The binder in this exercise covers a patch of strands and loops, with a little helix, on a DUF2793 domain-containing protein from an unclassified Ruegeria. The binder is a nanobody with three variable loops, CDR1 to CDR3, and it is numbered sequentially along its chain rather than by an antibody scheme. Every structure and binding outcome here is computed, and none has been measured.

Target sequence: MTVEPSPGGLSEGARLPDNAMVLINTAYYGLPPVESGWWYFKVDGQIYRANPSSRVILERVTHLANAAFKS

Starting nanobody: QVQLQESGGGLVQPGGSLRLSCSASGSVSGIEIMGWYRQALGKQRELVANIFSSGNTNYIDSVKGRFTISRDNAKNMVYLQMNSLKPEDTAVYFCNAFAPGGGPPGTMKQYWGQGTQVTVSS

Computed backbone of the complex, before any changes:
Amino acid sequence: MTVEPSPGGLSEGARLPDNAMVLINTAYYGLPPVESGWWYFKVDGQIYRANPSSRVILERVTHLANAAFKS
Amino acid sequence: QVQLQESGGGLVQPGGSLRLSCSASGSVSGIEIMGWYRQALGKQRELVANIFSSGNTNYIDSVKGRFTISRDNAKNMVYLQMNSLKPEDTAVYFCNAFAPGGGPPGTMKQYWGQGTQVTVSS
Repeated sequence: MTVEPSPGGLSEGARLPDNAMVLINTAYYGLPPVESGWWYFKVDGQIYRANPSSRVILERVTHLANAAFKS
Repeated sequence: QVQLQESGGGLVQPGGSLRLSCSASGSVSGIEIMGWYRQALGKQRELVANIFSSGNTNYIDSVKGRFTISRDNAKNMVYLQMNSLKPEDTAVYFCNAFAPGGGPPGTMKQYWGQGTQVTVSS
């Protein structure tokens, strides 16, 4: 059991919801390039690094995005 | 929006084969990634295989050499040929796709099928 629900976002260990969007053009958002083991996902105004195979959230990284994310 | 429909599931003996099919309909222009996830009873959903519009494929280790994903871009179909099936392959198999969905620039929306049951039992 790794789910830790939060009113303001998803916790490390939580599962990506089915409505998560993948960020393909990470340079547009000023994000570091993807690395092995995770992709960037957008959920409810936040950005997460999550494993696309297990769908487990590794960390929230919204603070890394530039102003384009907030538009 | 994209709708995904799976077919081809069923009951098969160990060592047997099945071929799953998934048809995409709706706003299918720009589907970049299609694939299969599976969820066994009491387990978390996990990737099985992906195929990109380029034709590049990705498999989890436990299915390499036994499963083959393929894609017909003209028909917006993805297939999973499953050979040498084992009891641990028993699961609901979900078709999955990533495509533009009207969200922010540089994003793709996820779409899921309803799932098809595959049971490998003697």

Each mutant carries one edit to the nanobody and is compared with the reference, the best design so far. The first reference is the starting nanobody, which has no reliably predicted position on the target.

## Mutant 1: Gly103 to Asn

Gly103 lies in CDR3 and has no contacts that can yet be assigned. How would you characterise the predicted effect of Asn here?

Result: Unfavourable. Predicted binding suffers. The placement remains uncertain, so contacts offer no explanation, though the loop may need glycine's flexibility.

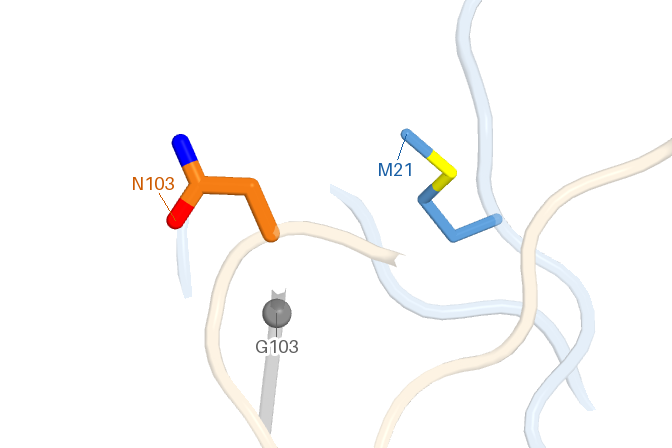
Gly103 to Asn near target Met21, with the old side chain gray, the new one orange and target residues blue. Each close-up shows one of several predicted models, with close polar atoms joined by dashes; the text follows the consensus of the predictions, so the two can differ.

## Mutant 2: Gly106 to His

Gly106, also in CDR3, likewise has no assignable contacts. Is predicted binding lost with His?

Result: No, it is gained, and this mutant becomes the reference. The nanobody now settles into a defined position. His106 forms a backbone-to-backbone hydrogen bond with target Ile24 and packs against target Asn25 and Tyr28. Its ring probably anchors the loop by offering a surface that glycine lacks.

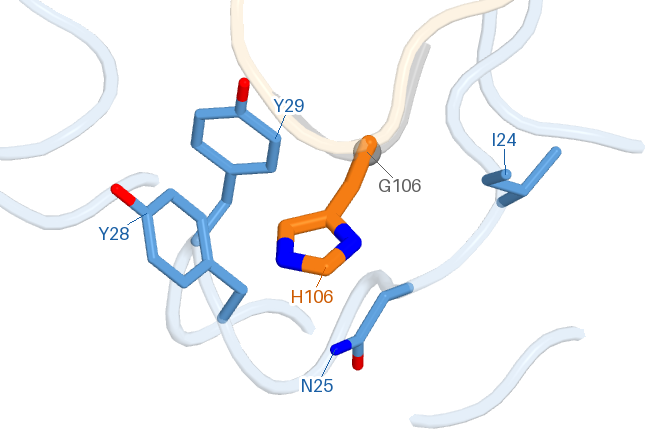
Gly106 to His, with target Ile24, Asn25, Tyr28 and Tyr29.

## Mutant 3: Met108 to Val

Met108 in CDR3 pairs its backbone with that of target Val22 and rests against target Val22 and Ile24. Does Val weaken or strengthen the modelled association?

Result: It weakens it, and the placement becomes uncertain again. Valine is shorter and branches right beside the backbone, so it may fit this hydrophobic spot poorly.

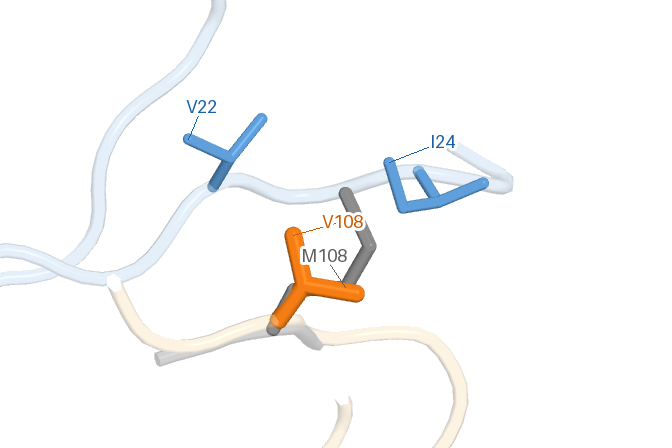
Met108 to Val, with target Val22 and Ile24.

## Mutant 4: Pro104 to Lys

Pro104 in CDR3 lies against target Met21 and Lys42. You need a binder predicted to be at least as good as the reference. Does Lys clear that bar?

Result: No, it falls far short, with no dependable binding position. Lysine plausibly loosens a turn that proline holds, while bringing a positive charge close to target Lys42.

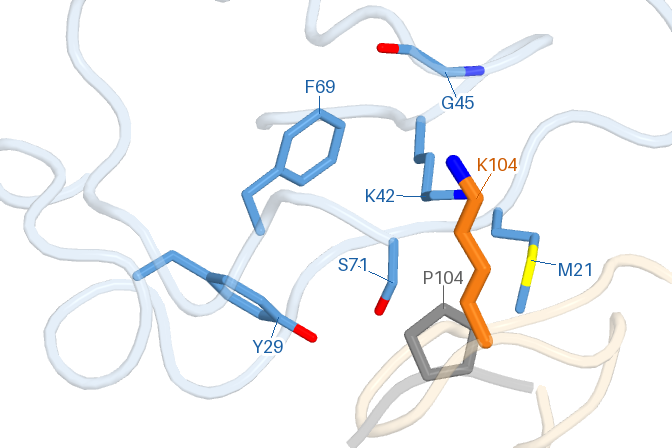
Pro104 to Lys, overlaid on the earlier design's pose, with target residues including Met21, Tyr29 and Lys42.

## Mutant 5: Phe98 to Ile

Phe98 in CDR3 packs against target Val22, Trp39 and Phe41. What effect is Ile expected to have?

Result: A very unfavourable one. Predicted binding suffers badly, and the complex is no longer well defined. Isoleucine is hydrophobic too, which suggests that this partly aromatic cluster needs the reach and flat face of a ring.

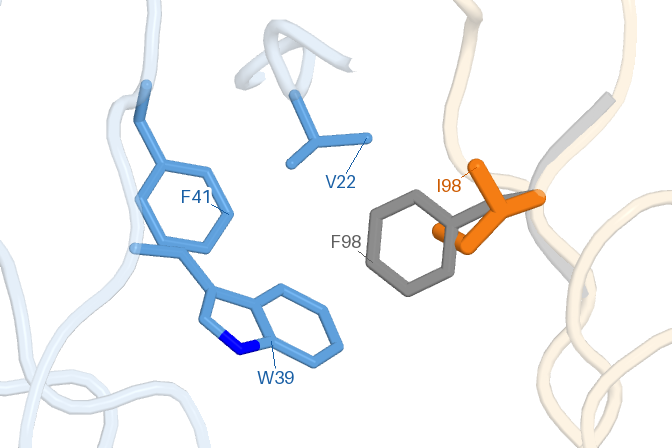
Phe98 to Ile, overlaid on the earlier design's pose, with target Val22, Trp39 and Phe41.

## Mutant 6: Pro105 to Leu

Pro105 in CDR3 meets the target's helix, resting on Tyr28 and hydrogen bonding through its own backbone to Tyr29. Is computed binding lost with Leu?

Result: Yes, it declines steeply, and no reliable placement emerges. Proline probably both shapes the loop and fits compactly against the tyrosine ring.

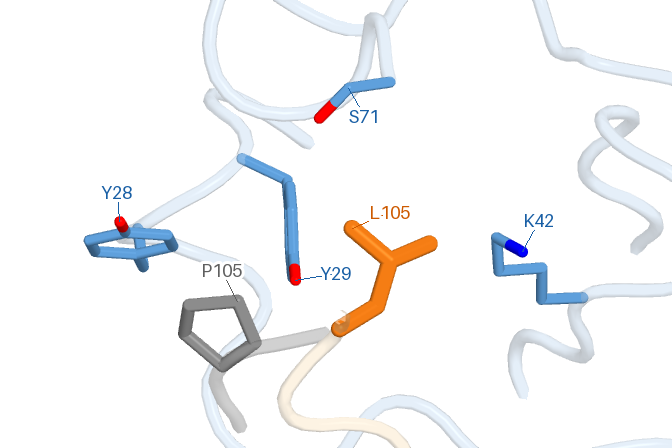
Pro105 to Leu, overlaid on the earlier design's pose, with target residues including Tyr28 and Tyr29.

## Mutant 7: Asn50 to Glu

Asn50 in CDR2 only grazes target Trp39. Does Glu weaken or strengthen the predicted association?

Result: It weakens it greatly, leaving the nanobody's position unresolved. So light a contact explains little, but a negative charge may be costly to bury beside tryptophan.

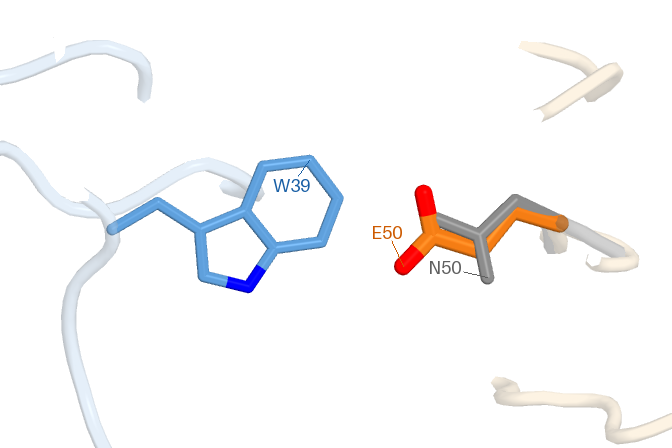
Asn50 to Glu, overlaid on the earlier design's pose, with target Trp39.

## Mutant 8: Ile33 to Val

Ile33 in CDR1 packs against target Trp39. Is the Val mutant predicted to be at least as good as the reference?

Result: No, it falls far below it and has no trustworthy placement. Valine is just one carbon smaller, so contact with the tryptophan may depend on isoleucine's full length.

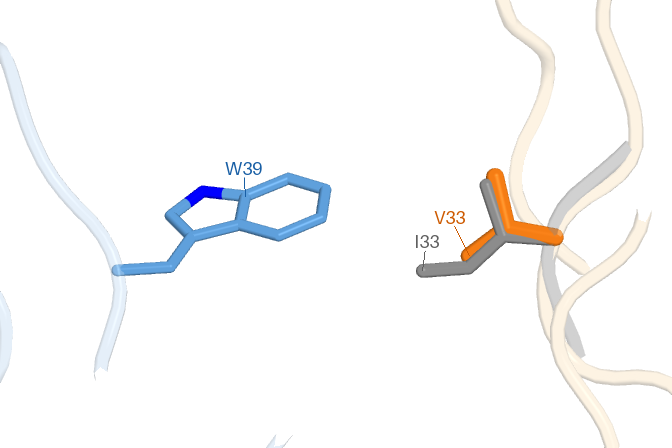
Ile33 to Val, overlaid on the earlier design's pose, with target Trp39.

## Mutant 9: Gly103 to Trp

In the current reference, Gly103 of CDR3 just brushes target Met21. How would you describe the computed effect of Trp?

Result: Strongly unfavourable. Predicted binding drops sharply, and the docking is uncertain. Together with the Asn mutant, this suggests that the turn needs glycine's backbone freedom or has little room for a side chain.

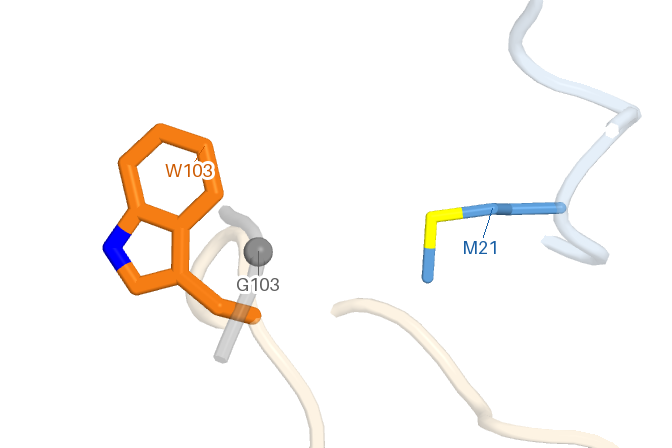
Gly103 to Trp, with target Met21.

## Mutant 10: Met108 to Leu

Met108 still bonds to the backbone of target Val22 and packs against target Val22 and Ile24. Does Leu cost any predicted binding?

Result: No, binding is predicted to improve, and this mutant becomes the reference. Leu108 keeps the same contacts. Elsewhere, binder Gln110 gains packing against target Ala20, while binder Phe98 loses its packing against target Trp39. Leucine reaches farther than valine and is less flexible than methionine, which may steady the backbone pairing.

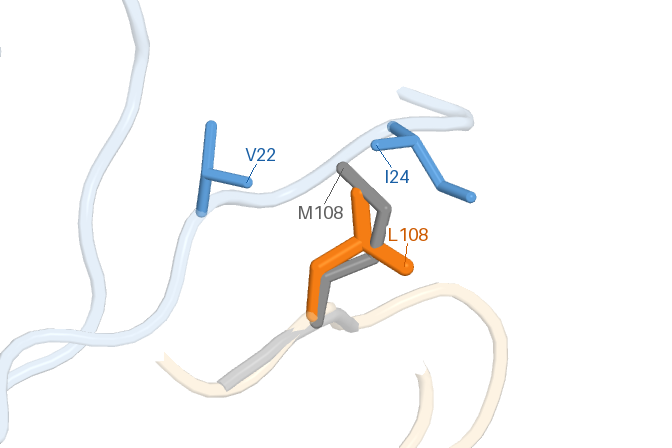
Met108 to Leu, with target Val22 and Ile24.

## Mutant 11: Gln110 to His

Gln110 in CDR3 packs against target Ala20 and hydrogen bonds to its backbone, as well as to target Arg55. Does His make the modelled association weaker or stronger?

Result: Much weaker. His110 keeps the bond to Arg55 but loses its hold on Ala20. A rigid ring apparently cannot reach the target backbone as glutamine's flexible amide does.

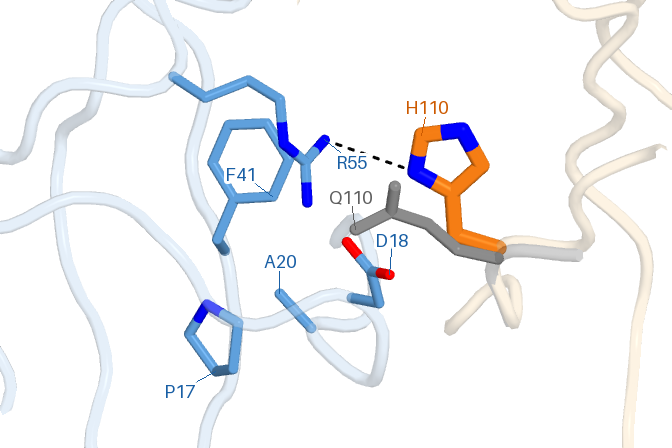
Gln110 to His, with target Pro17, Asp18, Ala20, Phe41 and Arg55.

## Mutant 12: Asn50 to Pro

Asn50 in CDR2 remains in slight contact with target Trp39. You need predicted binding that at least equals the reference. Does Pro deliver it?

Result: No, it falls short. Pro50 does pack against Trp39. In the nanobody's framework, Tyr37 gains a hydrogen bond to target Arg55, and Leu47 gains packing against target Pro52 and a backbone hydrogen bond to target Ser53. Binder Pro104, however, loses its packing against target Met21. Proline may strain the nanobody's own strand, and added contacts evidently do not guarantee a better prediction.

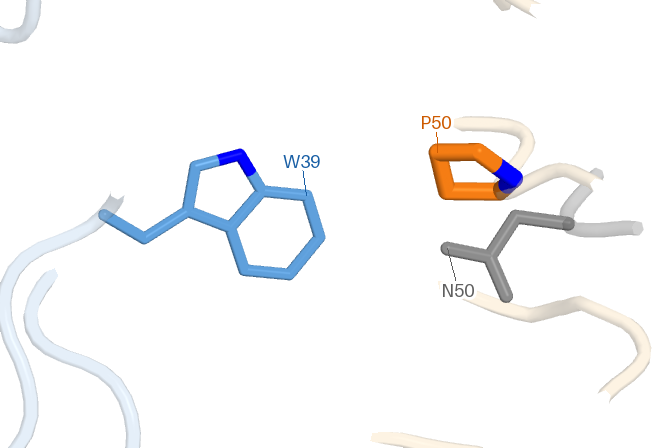
Asn50 to Pro, with target Trp39.

## Mutant 13: Pro105 to Trp

Pro105 in CDR3 sits against target Tyr28, with its backbone bonded to target Tyr29. How would you characterise the predicted effect of Trp?

Result: Highly unfavourable. The bond to Tyr29 survives, and binder His106 gains one to target Asn25, but the packing against Tyr28 goes. Binder Pro104 also loses its packing against target Met21 and Lys42, as does binder Gln110 against target Ala20. The bulky ring seems to shift the whole loop.

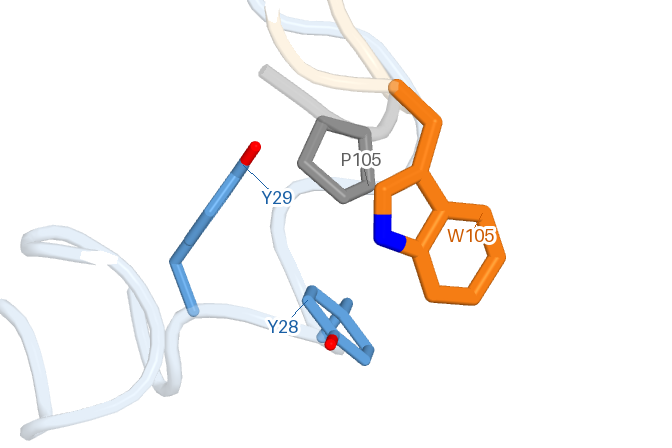
Pro105 to Trp, with target Tyr28 and Tyr29.

## Mutant 14: Leu108 to Ile

Leu108 in CDR3 pairs with the backbone of target Val22 and contacts target Val22 and Ile24. Is predicted binding lost with its isomer, Ile?

Result: Yes, it declines severely, and the placement becomes unreliable. Isoleucine and valine both branch at the first side-chain carbon, whereas methionine and leucine do not. Shape therefore seems to matter more here than size.

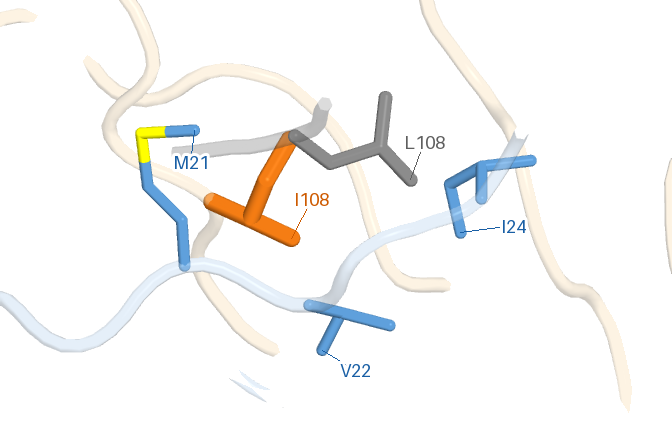
Leu108 to Ile, with target Met21, Val22 and Ile24.

## Mutant 15: Phe98 to Gln

Phe98 in CDR3 now packs against target Val22 and Phe41. Does Gln weaken or strengthen the computed association?

Result: It weakens it considerably. Gln98 only skims target Val22 and Trp39. Binder Phe52 loses its packing against Trp39, and binder Gln110 its packing against target Ala20. Like isoleucine, a polar amide appears unable to fill the space of the aromatic ring.

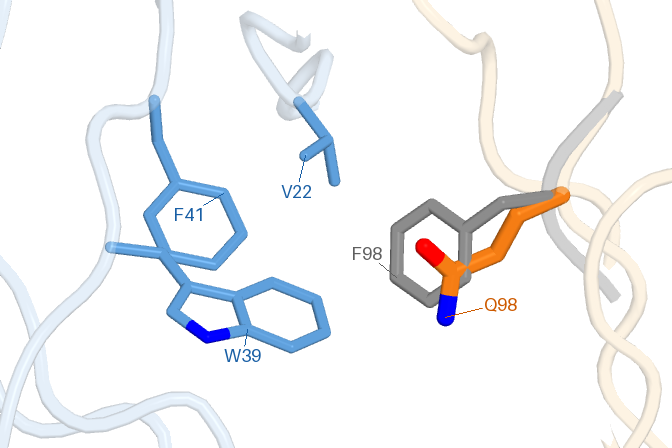
Phe98 to Gln, with target Val22, Trp39 and Phe41.

## Mutant 16: Lys109 to Gln

Lys109 in CDR3 makes only glancing contact with target Met21. With the reference's predicted binding as the bar, does Gln clear it?

Result: Yes, it roughly matches it, but the reference stays and keeps Lys109. Gln109 packs more fully against Met21 without a clear benefit. The positive charge here is probably dispensable.

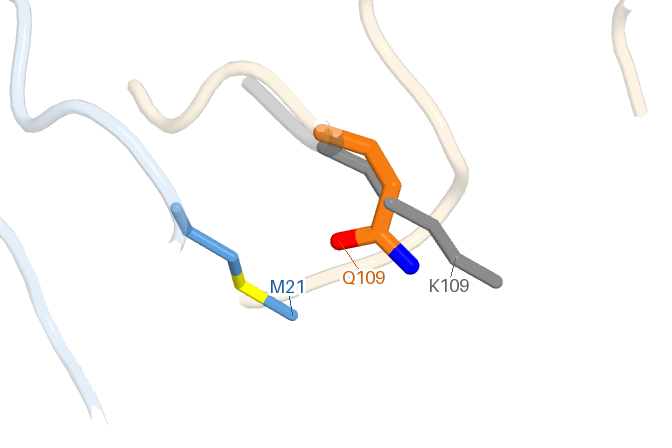
Lys109 to Gln, with target Met21.

## Mutant 17: Pro105 to Phe

Pro105 in CDR3 retains its packing against target Tyr28 and its backbone bond to target Tyr29. What is the expected effect of Phe?

Result: Very unfavourable. Predicted binding falls steeply, and no clear binding position remains. Leu, Trp and Phe all fare much worse than proline, which points to a need for its compact ring and constrained backbone.

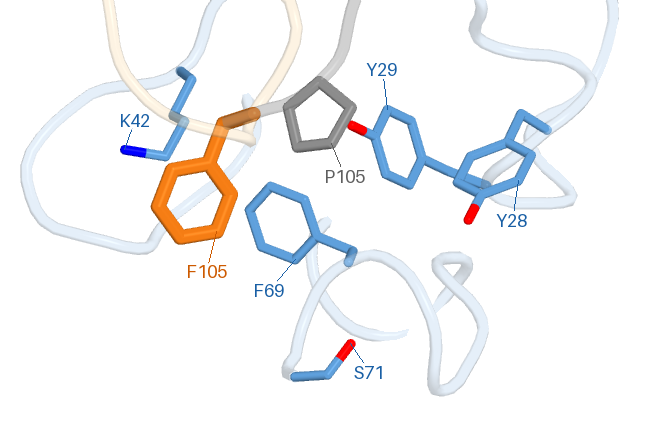
Pro105 to Phe, with target residues including Tyr28, Tyr29 and Lys42.

## Mutant 18: Pro100 to Leu

Pro100 in CDR3 has no consistent contact with the target. Is predicted binding lost with Leu?

Result: No, it is gained, and this mutant becomes the reference. Leu100 lightly touches target Ile24. Binder Gln110 gains a hydrogen bond to the backbone of target Asp18 but no longer packs against target Ala20, and binder Thr107 stops packing against target Met21. The light new contact hardly explains the gain, so removing proline may let the loop settle more comfortably.

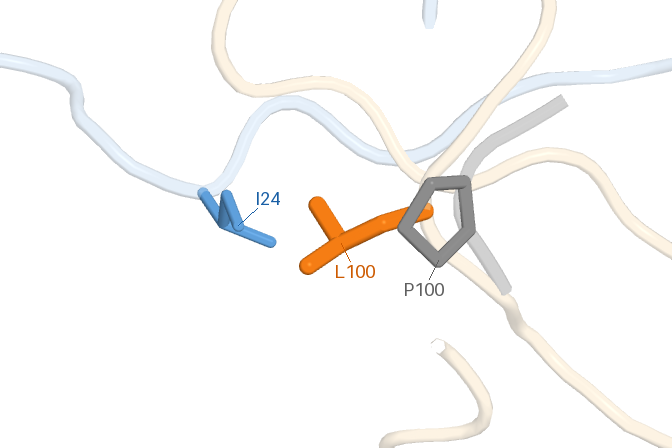
Pro100 to Leu, with target Ile24.

## What the target asks of a binder

The best design overall carries Gly106 to His, Met108 to Leu and Pro100 to Leu. It is predicted to bind far better than the starting nanobody, although confidence in its modelled interface is only moderate.

Final nanobody: QVQLQESGGGLVQPGGSLRLSCSASGSVSGIEIMGWYRQALGKQRELVANIFSSGNTNYIDSVKGRFTISRDNAKNMVYLQMNSLKPEDTAVYFCNAFALGGGPPHTLKQYWGQGTQVTVSS

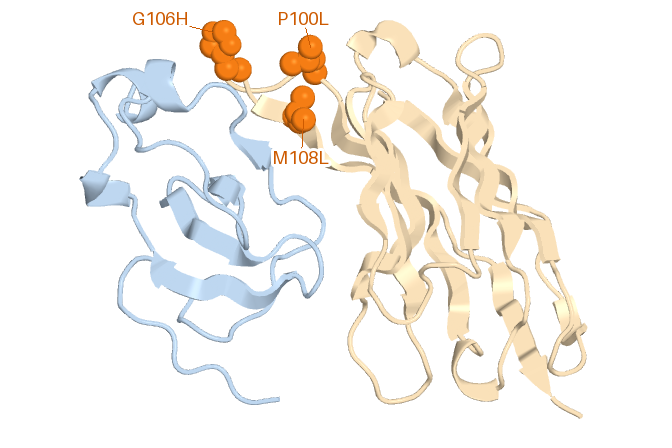
The final complex, with the target pale blue, the binder pale orange and the side chains that differ from the start as orange spheres.

The predictions favour a CDR3 that lies along the target's backbone, with His106 bonded to target Ile24 and Leu108 to target Val22. Position 106 benefits from a ring against target Asn25 and Tyr28, and position 108 from a hydrophobic side chain without an early branch. Gln110 supplies a flexible amide for the backbone of target Asp18 and Ala20. The Gly103, Pro104 and Pro105 turn is best preserved, while position 100 prefers Leu to Pro and position 109 accepts Lys or Gln.

The target's hydrophobic patch favours aromatic Phe98 against Val22 and Phe41, and full-length Ile33 against Trp39, which binder Phe52 also contacts. The framework adds contacts that no edit tests directly, including a salt bridge from Arg45 to target Asp18 and packing of Tyr37 and Trp112 against target Arg55.

The predictions argue against Val or Ile at 108, Ile or Gln at 98, Val at 33, Glu or Pro at 50, His at 110, and larger side chains anywhere from 103 to 105.